# Antibody Fv substitutions against a 4Fe-4S ferredoxin-type protein

Target, a 4Fe-4S ferredoxin-type domain-containing protein from the Terrabacteria group: MSHNGLLINYGWCSGCHSCELACRNAHGIPLEQWGIKLTQVGPFKLSEEQTEWDYVPVPTSLCDLCADRVAEGRKPACVHNCLTQCIEYGPLDELMQSMAAKGKKVTVYLP

Starting Fv: VH: EVQLVESGGGVVQPGGSLRLSCVASGFTIGGHYINWVRQAPGKGLEWVAFVYGGGGNQYYAESVRGRFTISRDDSKNTVFLQMDSLRPEDTAIYYCAKYNIDDDDDGTRAVFDHWGQGTLVTVSS VL: QSALTQPASVSGSPGQSITISCTGTSSDLGKRNRLSWYRQHPGEAPKAIIFDDSKRPSGISNRFSGSKFGNTASLTISGLQAEDEADYYCAALQPKARSLFGGGTKVTVL

The two are predicted to dock like this:
Amino acid sequence: MSHNGLLINYGWCSGCHSCELACRNAHGIPLEQWGIKLTQVGPFKLSEEQTEWDYVPVPTSLCDLCADRVAEGRKPACVHNCLTQCIEYGPLDELMQSMAAKGKKVTVYLP
Amino acid sequence: EVQLVESGGGVVQPGGSLRLSCVASGFTIGGHYINWVRQAPGKGLEWVAFVYGGGGNQYYAESVRGRFTISRDDSKNTVFLQMDSLRPEDTAIYYCAKYNIDDDDDGTRAVFDHWGQGTLVTVSS
Amino acid sequence: QSALTQPASVSGSPGQSITISCTGTSSDLGKRNRLSWYRQHPGEAPKAIIFDDSKRPSGISNRFSGSKFGNTASLTISGLQAEDEADYYCAALQPKARSLFGGGTKVTVL
């Protein structure tokens, strides 16, 4: 496949911000900028018994899918440093299969 | 040497409150998942709650949600568990445990690598 | 909150191999649920013996091995010794970095 991206299964994200720091350190990104930025959805109630509260890593235009690390046979920095392994890297067709298997709260980013 | 020391356990009546402390030494609690795991007498381990970072990344087991509050004081390298509206089923040894995420060569690890010796909480009339 | 399923007890003679199972639903113990094992001697805190399904922490004997297939994880203790007599718990990583423990298995060395 000629087109790679990131799968983000944000239902698993713990909100630790490690992906932001790892990306910044790998690319020398200034403190006012982000290659990937953790956003927050909620908290807010959907019902008496259900609260929406998710953290969603969102790549920015600075994301190059860690081209240098990948060329050396390593995972993108944000993938490597995610405890819950909620970020995956690969060709689109493989990410679509992974997305289907996860079933919910998952997005795919194409730079 | 990494150590975690719990305190604050005791005997309380149902509906009462206790505050547990977990003092860490040999590492800083920032950048780590610090957990409470409990064990009722003669029973198995049950995860209770954790806190990570300074920004409110904290989660609770459904059995304690709304009654327990985990917090941290980075200046004292200490994690707290405020337990309100206590019930007899909350009777247990409460362990403080460190979740390891620090190995860059292998990526993050999903393991409780250090545990305190626990503090006993008894809820009875 | 339900626990992962483990046998209540397993026994073996010194020198034998034993295996402890840990089973969950596909959501509680699947490919993404990184699995760890803990040993607890009476009166002591638990100690990690396996992480990431099959890896051993430093200082843990290679007599302990772990595996995961489908929705079942297994801990195998080879060359059983008296010191292996303890309670053993599996734990599976859950969404949001929460943890779910098994009910525990008492290992008796005959």

Numbering is sequential along each chain. Binder residues carry a VH or VL label, and unlabelled residues belong to the target. All structures and effects on binding were computed, and none was tested by experiment.

The site centred on two stretches, Y10 to S18 and H80 to C86, with N9, W53 to Y55 and K102 also contributing. At the start, VH Y33, VH Y52 and VH N57 met S14 to C16, while CDR-H3 gathered around L83. VL R32 and VL P95 lay against W12, and VL K96 bonded to the nearby backbone and formed a salt bridge with D54.

## Step 1: VH N57A/D102Y

Predicted binding was stronger with VH N57A/D102Y, which became the running best. In CDR-H2, the asparagine had hydrogen-bonded to the backbone of S14 and G15, whereas the alanine only grazed those residues and Y55. In CDR-H3, the tyrosine brushed N81, where the aspartate had made no steady contact. These light contacts did not explain the gain, though the asparagine's bonds appeared dispensable.

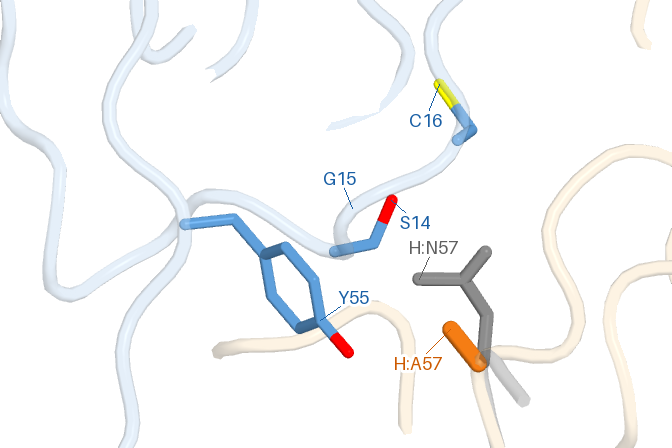
VH N57A beside S14, G15, C16 and Y55, with the old side chain gray, the new one orange and target residues blue. Only one of the repeated predictions is pictured each time, with dashes for its possible hydrogen bonds; a bond that most other predictions lack is treated as absent in the text.

## Step 2: VH D106A and VL L93F

Combining VH D106A with VL L93F made the Fv far less likely to bind, by the model. VH D106 had only skimmed H80, while VL L93 in CDR-L3 had rested against L83 and T84. The variant could not be placed reliably on the target, so its contacts were unknown. A rigid ring may have been too bulky there, but the lost aspartate could also have mattered.

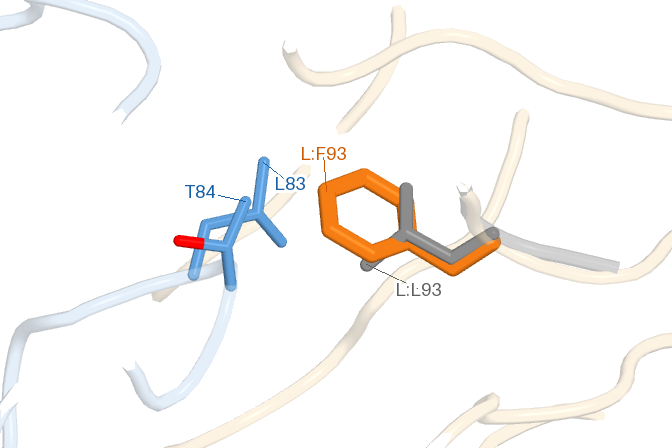
VL L93F near L83 and T84, with the variant laid onto the earlier pose.

## Step 3: VL R32G/A97G

VL R32G/A97G left predicted binding about the same and was not kept. The CDR-L1 arginine had hydrogen-bonded to N9 and leaned on W12 and K102, and glycine gave all this up. VL position 97 remained marginal. Relief of the repulsion between the arginine and K102 may have offset the lost contacts.

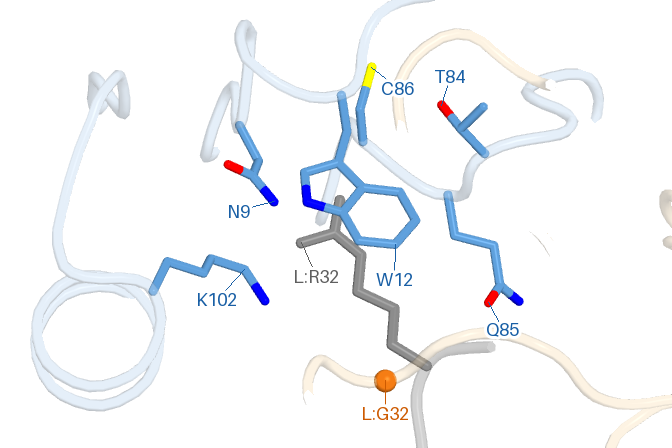
VL R32G with N9, W12, T84, Q85, C86 and K102.

## Step 4: VH Y33D and VL R34F

The modelled interface deteriorated with VH Y33D and VL R34F. The CDR-H1 tyrosine had hydrogen-bonded to S14 and covered S14, C16 and L83, none of which the short, charged aspartate held. The phenylalanine lay against Q85 but could not reproduce the arginine's bond to the L83 backbone. New CDR-H3 hydrogen bonds to H80 and K75 apparently did not make up for these losses.

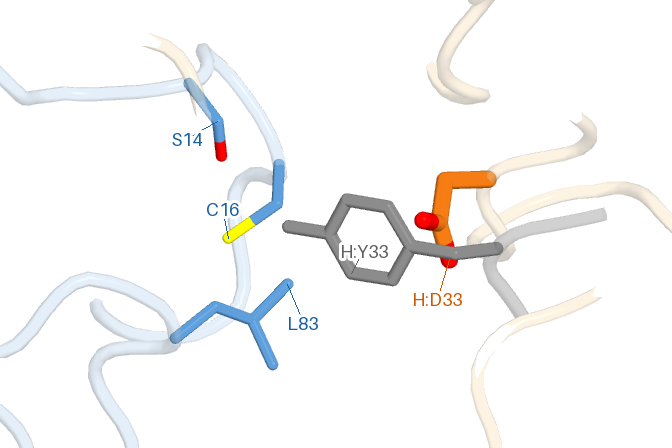
VH Y33D with S14, C16 and L83.

## Step 5: VH Y52H/G54L

With VH Y52H/G54L, the Fv was expected to be a stronger binder, and it became the running best. Histidine kept the tyrosine's contact with C16 but lost its hydrogen bond to that residue's backbone. Leucine reached H17, where glycine had offered no side chain. This added nonpolar surface in CDR-H2 was a plausible source of the gain, although neither substitution was tried alone.

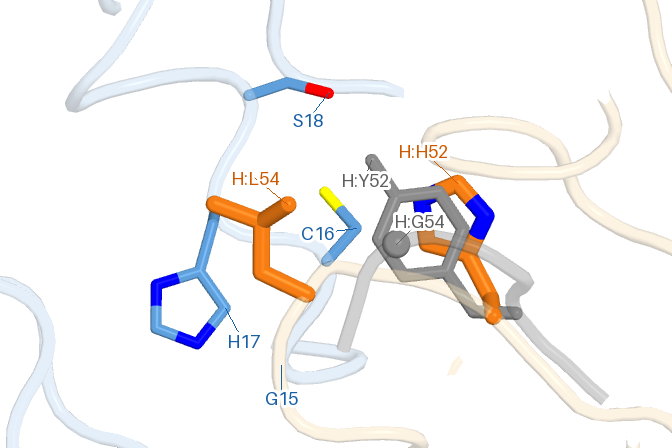
VH Y52H/G54L with G15, C16, H17 and S18.

## Step 6: VH T28S and VL R34L

VH T28S with VL R34L was expected to hurt binding. VH position 28 made no steady contact before or after. In CDR-L1, leucine traded the arginine's hydrogen bond to the L83 backbone for contact with Q85. VH T108 picked up a bond to that backbone, but VL L93 lost its hold on L83. Poorer contact around L83 may have accounted for the decline.

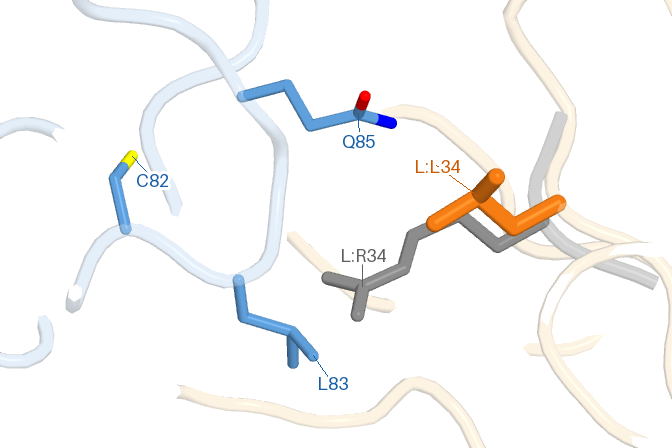
VL R34L with C82, L83 and Q85.

## Step 7: VH T108P and VL R34L

Pairing VH T108P with VL R34L improved the modelled interface, and both entered the running best. Proline sat against N81 and L83 as threonine had, while the leucine only grazed Q85. VH A110 now met L83, VL L93 moved from T84 to W12, and VL K96 gained a bond to the Y10 backbone. VH G107 lost its bond to H80.

Since VL R34L also appeared in step 6, the comparison pointed to the proline. Its ring restricts the backbone and may have held CDR-H3 in a shape that suited L83.

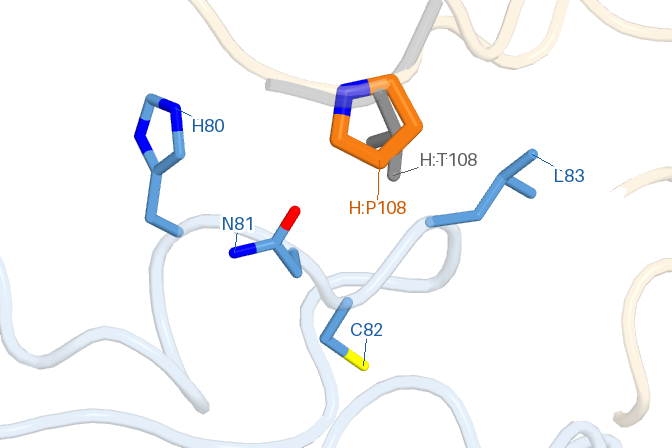
VH T108P with H80, N81, C82 and L83.

## Step 8: VH Y99F/D103K

Predicted binding was much weaker after VH Y99F/D103K. Phenylalanine, lacking only the tyrosine's hydroxyl, no longer held L83. The lysine reached Q85 but brought a positive charge close to K75, where the aspartate had made no steady contact. CDR-H2 gained contacts with W53 and Y55, while those of VH Y33 with C16, VH L54 with H17 and VH P108 with N81 disappeared. Either repulsion or the missing hydroxyl could have unsettled the fit.

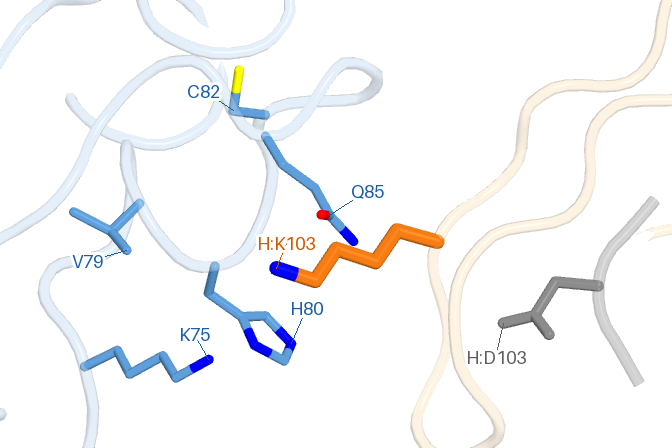
VH D103K with K75, V79, H80, C82 and Q85, with the old binder laid onto the new pose.

## Step 9: VH I101M and VL L34P

VH I101M and VL L34P made no appreciable difference to predicted binding, and the running best stood. Methionine skimmed L83 just as isoleucine had, and proline gave up the leucine's faint contact with Q85. VL K96 lost its bond to Y10. Both substituted positions seemed peripheral in this design.

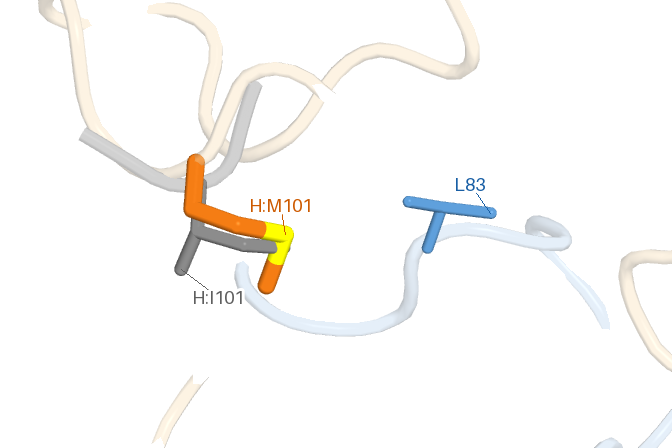
VH I101M beside L83.

## Step 10: VH G107L/P108I

The Fv carrying VH G107L/P108I was expected to be a far weaker binder. Leucine lost the glycine's slight contact with H80, and isoleucine kept L83 but not N81. The contacts of VH A110 with L83 and VL L93 with W12, both gained in step 7, vanished. Glycine and proline favor distinctive backbone shapes, so replacing both probably altered the CDR-H3 turn.

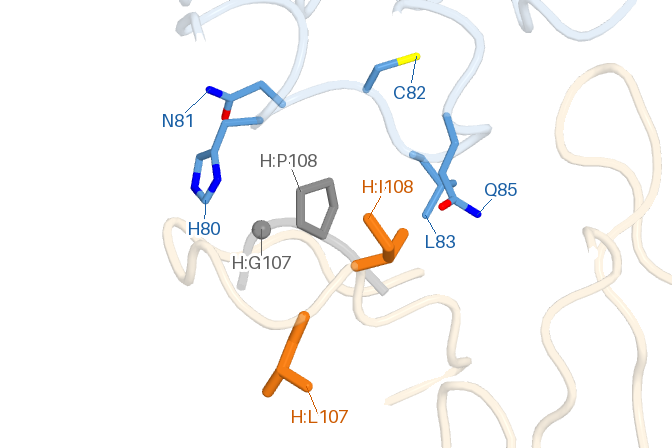
VH G107L/P108I with H80, N81, C82, L83 and Q85.

## Step 11: VH D106E and VL K96E

VH D106E with VL K96E sharply weakened predicted binding. The conservative VH substitution still just brushed H80. The CDR-L3 lysine had hydrogen-bonded to the backbone from Y10 to C13 and paired with D54, whereas glutamate bonded to G15 and Y55 in a shifted pose. VH Y33 also lost S14 and C16. Charge reversal was the likelier cause, since a carboxylate cannot donate hydrogen bonds to backbone carbonyls and would repel D54.

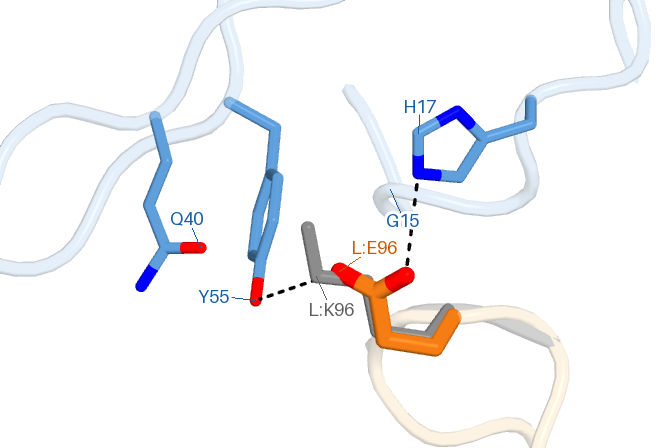
VL K96E with G15, H17, Q40 and Y55, with the old binder laid onto the new pose.

## Step 12: VH Y33R/F50K

By the model, VH Y33R/F50K was much less likely to bind. The Fv took a different pose, with the arginine bonding to S18 in place of the tyrosine's contacts with S14, C16 and L83. The lysine lost the phenylalanine's light touch on S14. Together with step 4, this suggested that the uncharged patch suited an aromatic ring better than either charge, though both steps included another substitution.

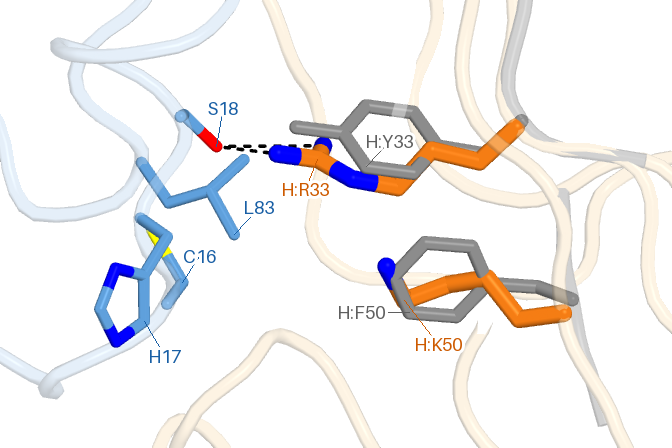
VH Y33R/F50K with C16, H17, S18 and L83, with the old binder laid onto the new pose.

## Step 13: VH P108E/A110I

The modelled interface worsened under VH P108E/A110I. Proline had touched N81 and L83, and alanine L83, but neither replacement held the target. VH D105 formed salt bridges with R69 and R74, while VL L93 lost W12 and VL K96 lost Y10. Compact nonpolar contact around L83 seemed to matter more than the new charge pairs.

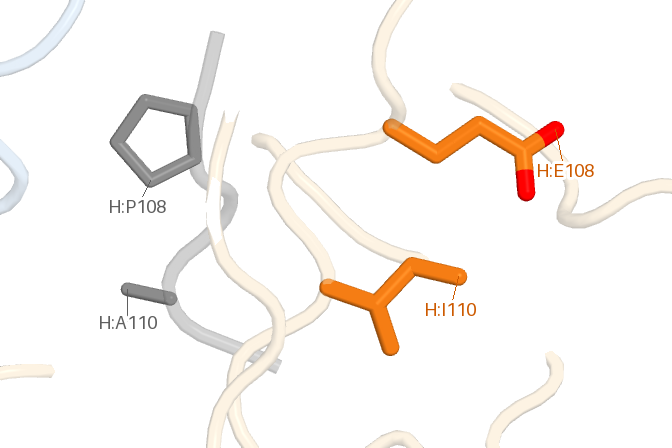
VH P108E/A110I, with the old binder laid onto the new pose and no target residue close enough to draw.

## Step 14: VH D105N and VL L93D

Predicted binding was weaker with VH D105N and VL L93D. The asparagine stayed at the margin, near H80 and K75. Aspartate touched W12 as leucine had, but VL K96 lost its bond to Y10 and its close fit against G11. A carboxylate may have been a poor neighbor for the tryptophan ring, or may have disturbed the nearby lysine.

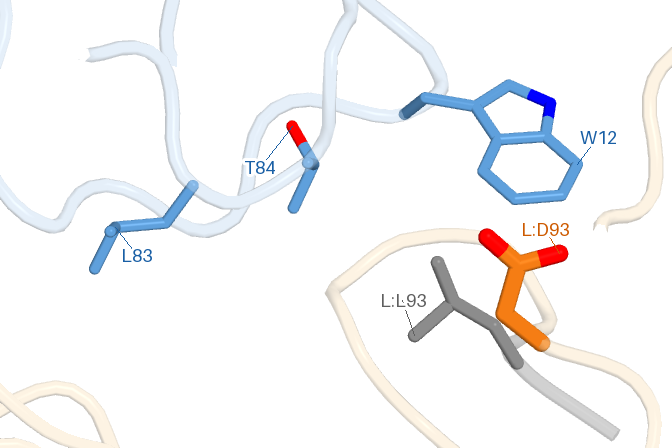
VL L93D with W12, L83 and T84.

## Step 15: VH G107W and VL P95V

VH G107W with VL P95V was expected to hurt binding severely. Tryptophan made no steady contact where glycine had grazed H80. Valine lost the proline's seat on W12 and only skimmed C13 and S14. The pose shifted, with VH Y33 leaving S14 and L83 for the backbone from C16 to S18. Either substitution could have distorted its loop.

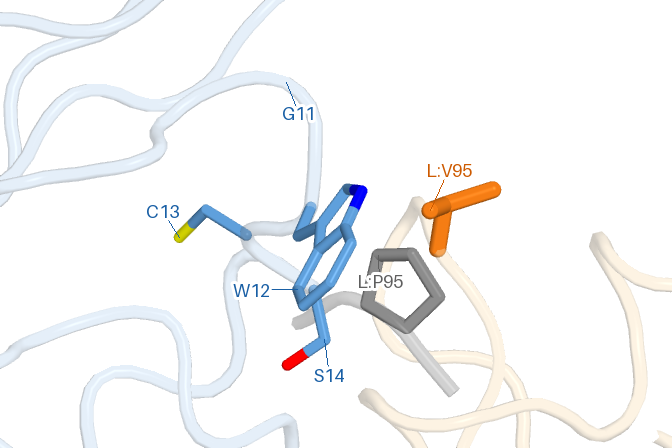
VL P95V with G11, W12, C13 and S14, with the old binder laid onto the new pose.

## The resulting design

The overall best came from step 7 and carried VH Y52H/G54L/N57A/D102Y/T108P and VL R34L. Its modelled pose was confident, and its predicted binding was much stronger than the starting Fv's.

Final Fv: VH: EVQLVESGGGVVQPGGSLRLSCVASGFTIGGHYINWVRQAPGKGLEWVAFVHGLGGAQYYAESVRGRFTISRDDSKNTVFLQMDSLRPEDTAIYYCAKYNIYDDDDGPRAVFDHWGQGTLVTVSS VL: QSALTQPASVSGSPGQSITISCTGTSSDLGKRNLLSWYRQHPGEAPKAIIFDDSKRPSGISNRFSGSKFGNTASLTISGLQAEDEADYYCAALQPKARSLFGGGTKVTVL

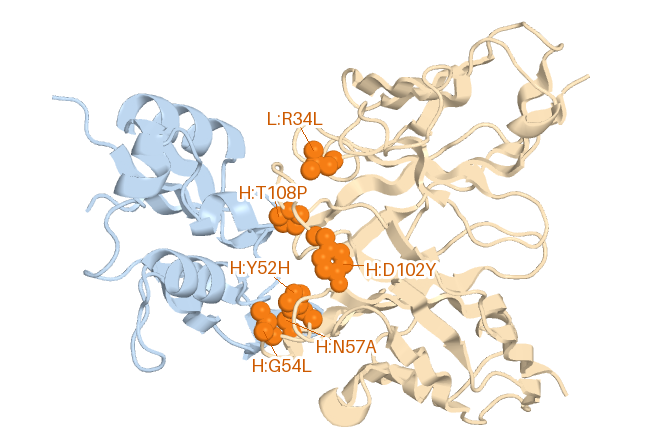
The final complex, with the target pale blue, the binder pale orange and side chains that differ from the start as orange spheres.

## What the predictions favored

The predictions favored a lysine at VL 96, facing D54 and the Y10 to C13 backbone, with nonpolar VL L93 and VL P95 against W12. They favored tyrosine at VH 33 to span S14, C16 and L83, with VH Y99, VH P108 and a small VH A110 around L83. In CDR-H2, the preferred combination was histidine at VH 52 on C16, leucine at VH 54 on H17 and alanine at VH 57 over G15 and Y55.

Variants scored as weaker binders by the model included those with a charge at VH 33 or VH 108, an acid at VL 93 or VL 96, a lysine near K75, or added bulk at VH 107 or VL 93. VL 32, VL 97 and VH 101 appeared more tolerant, and VL 34 depended on context. Because substitutions came in pairs, these single-position preferences remained inferences.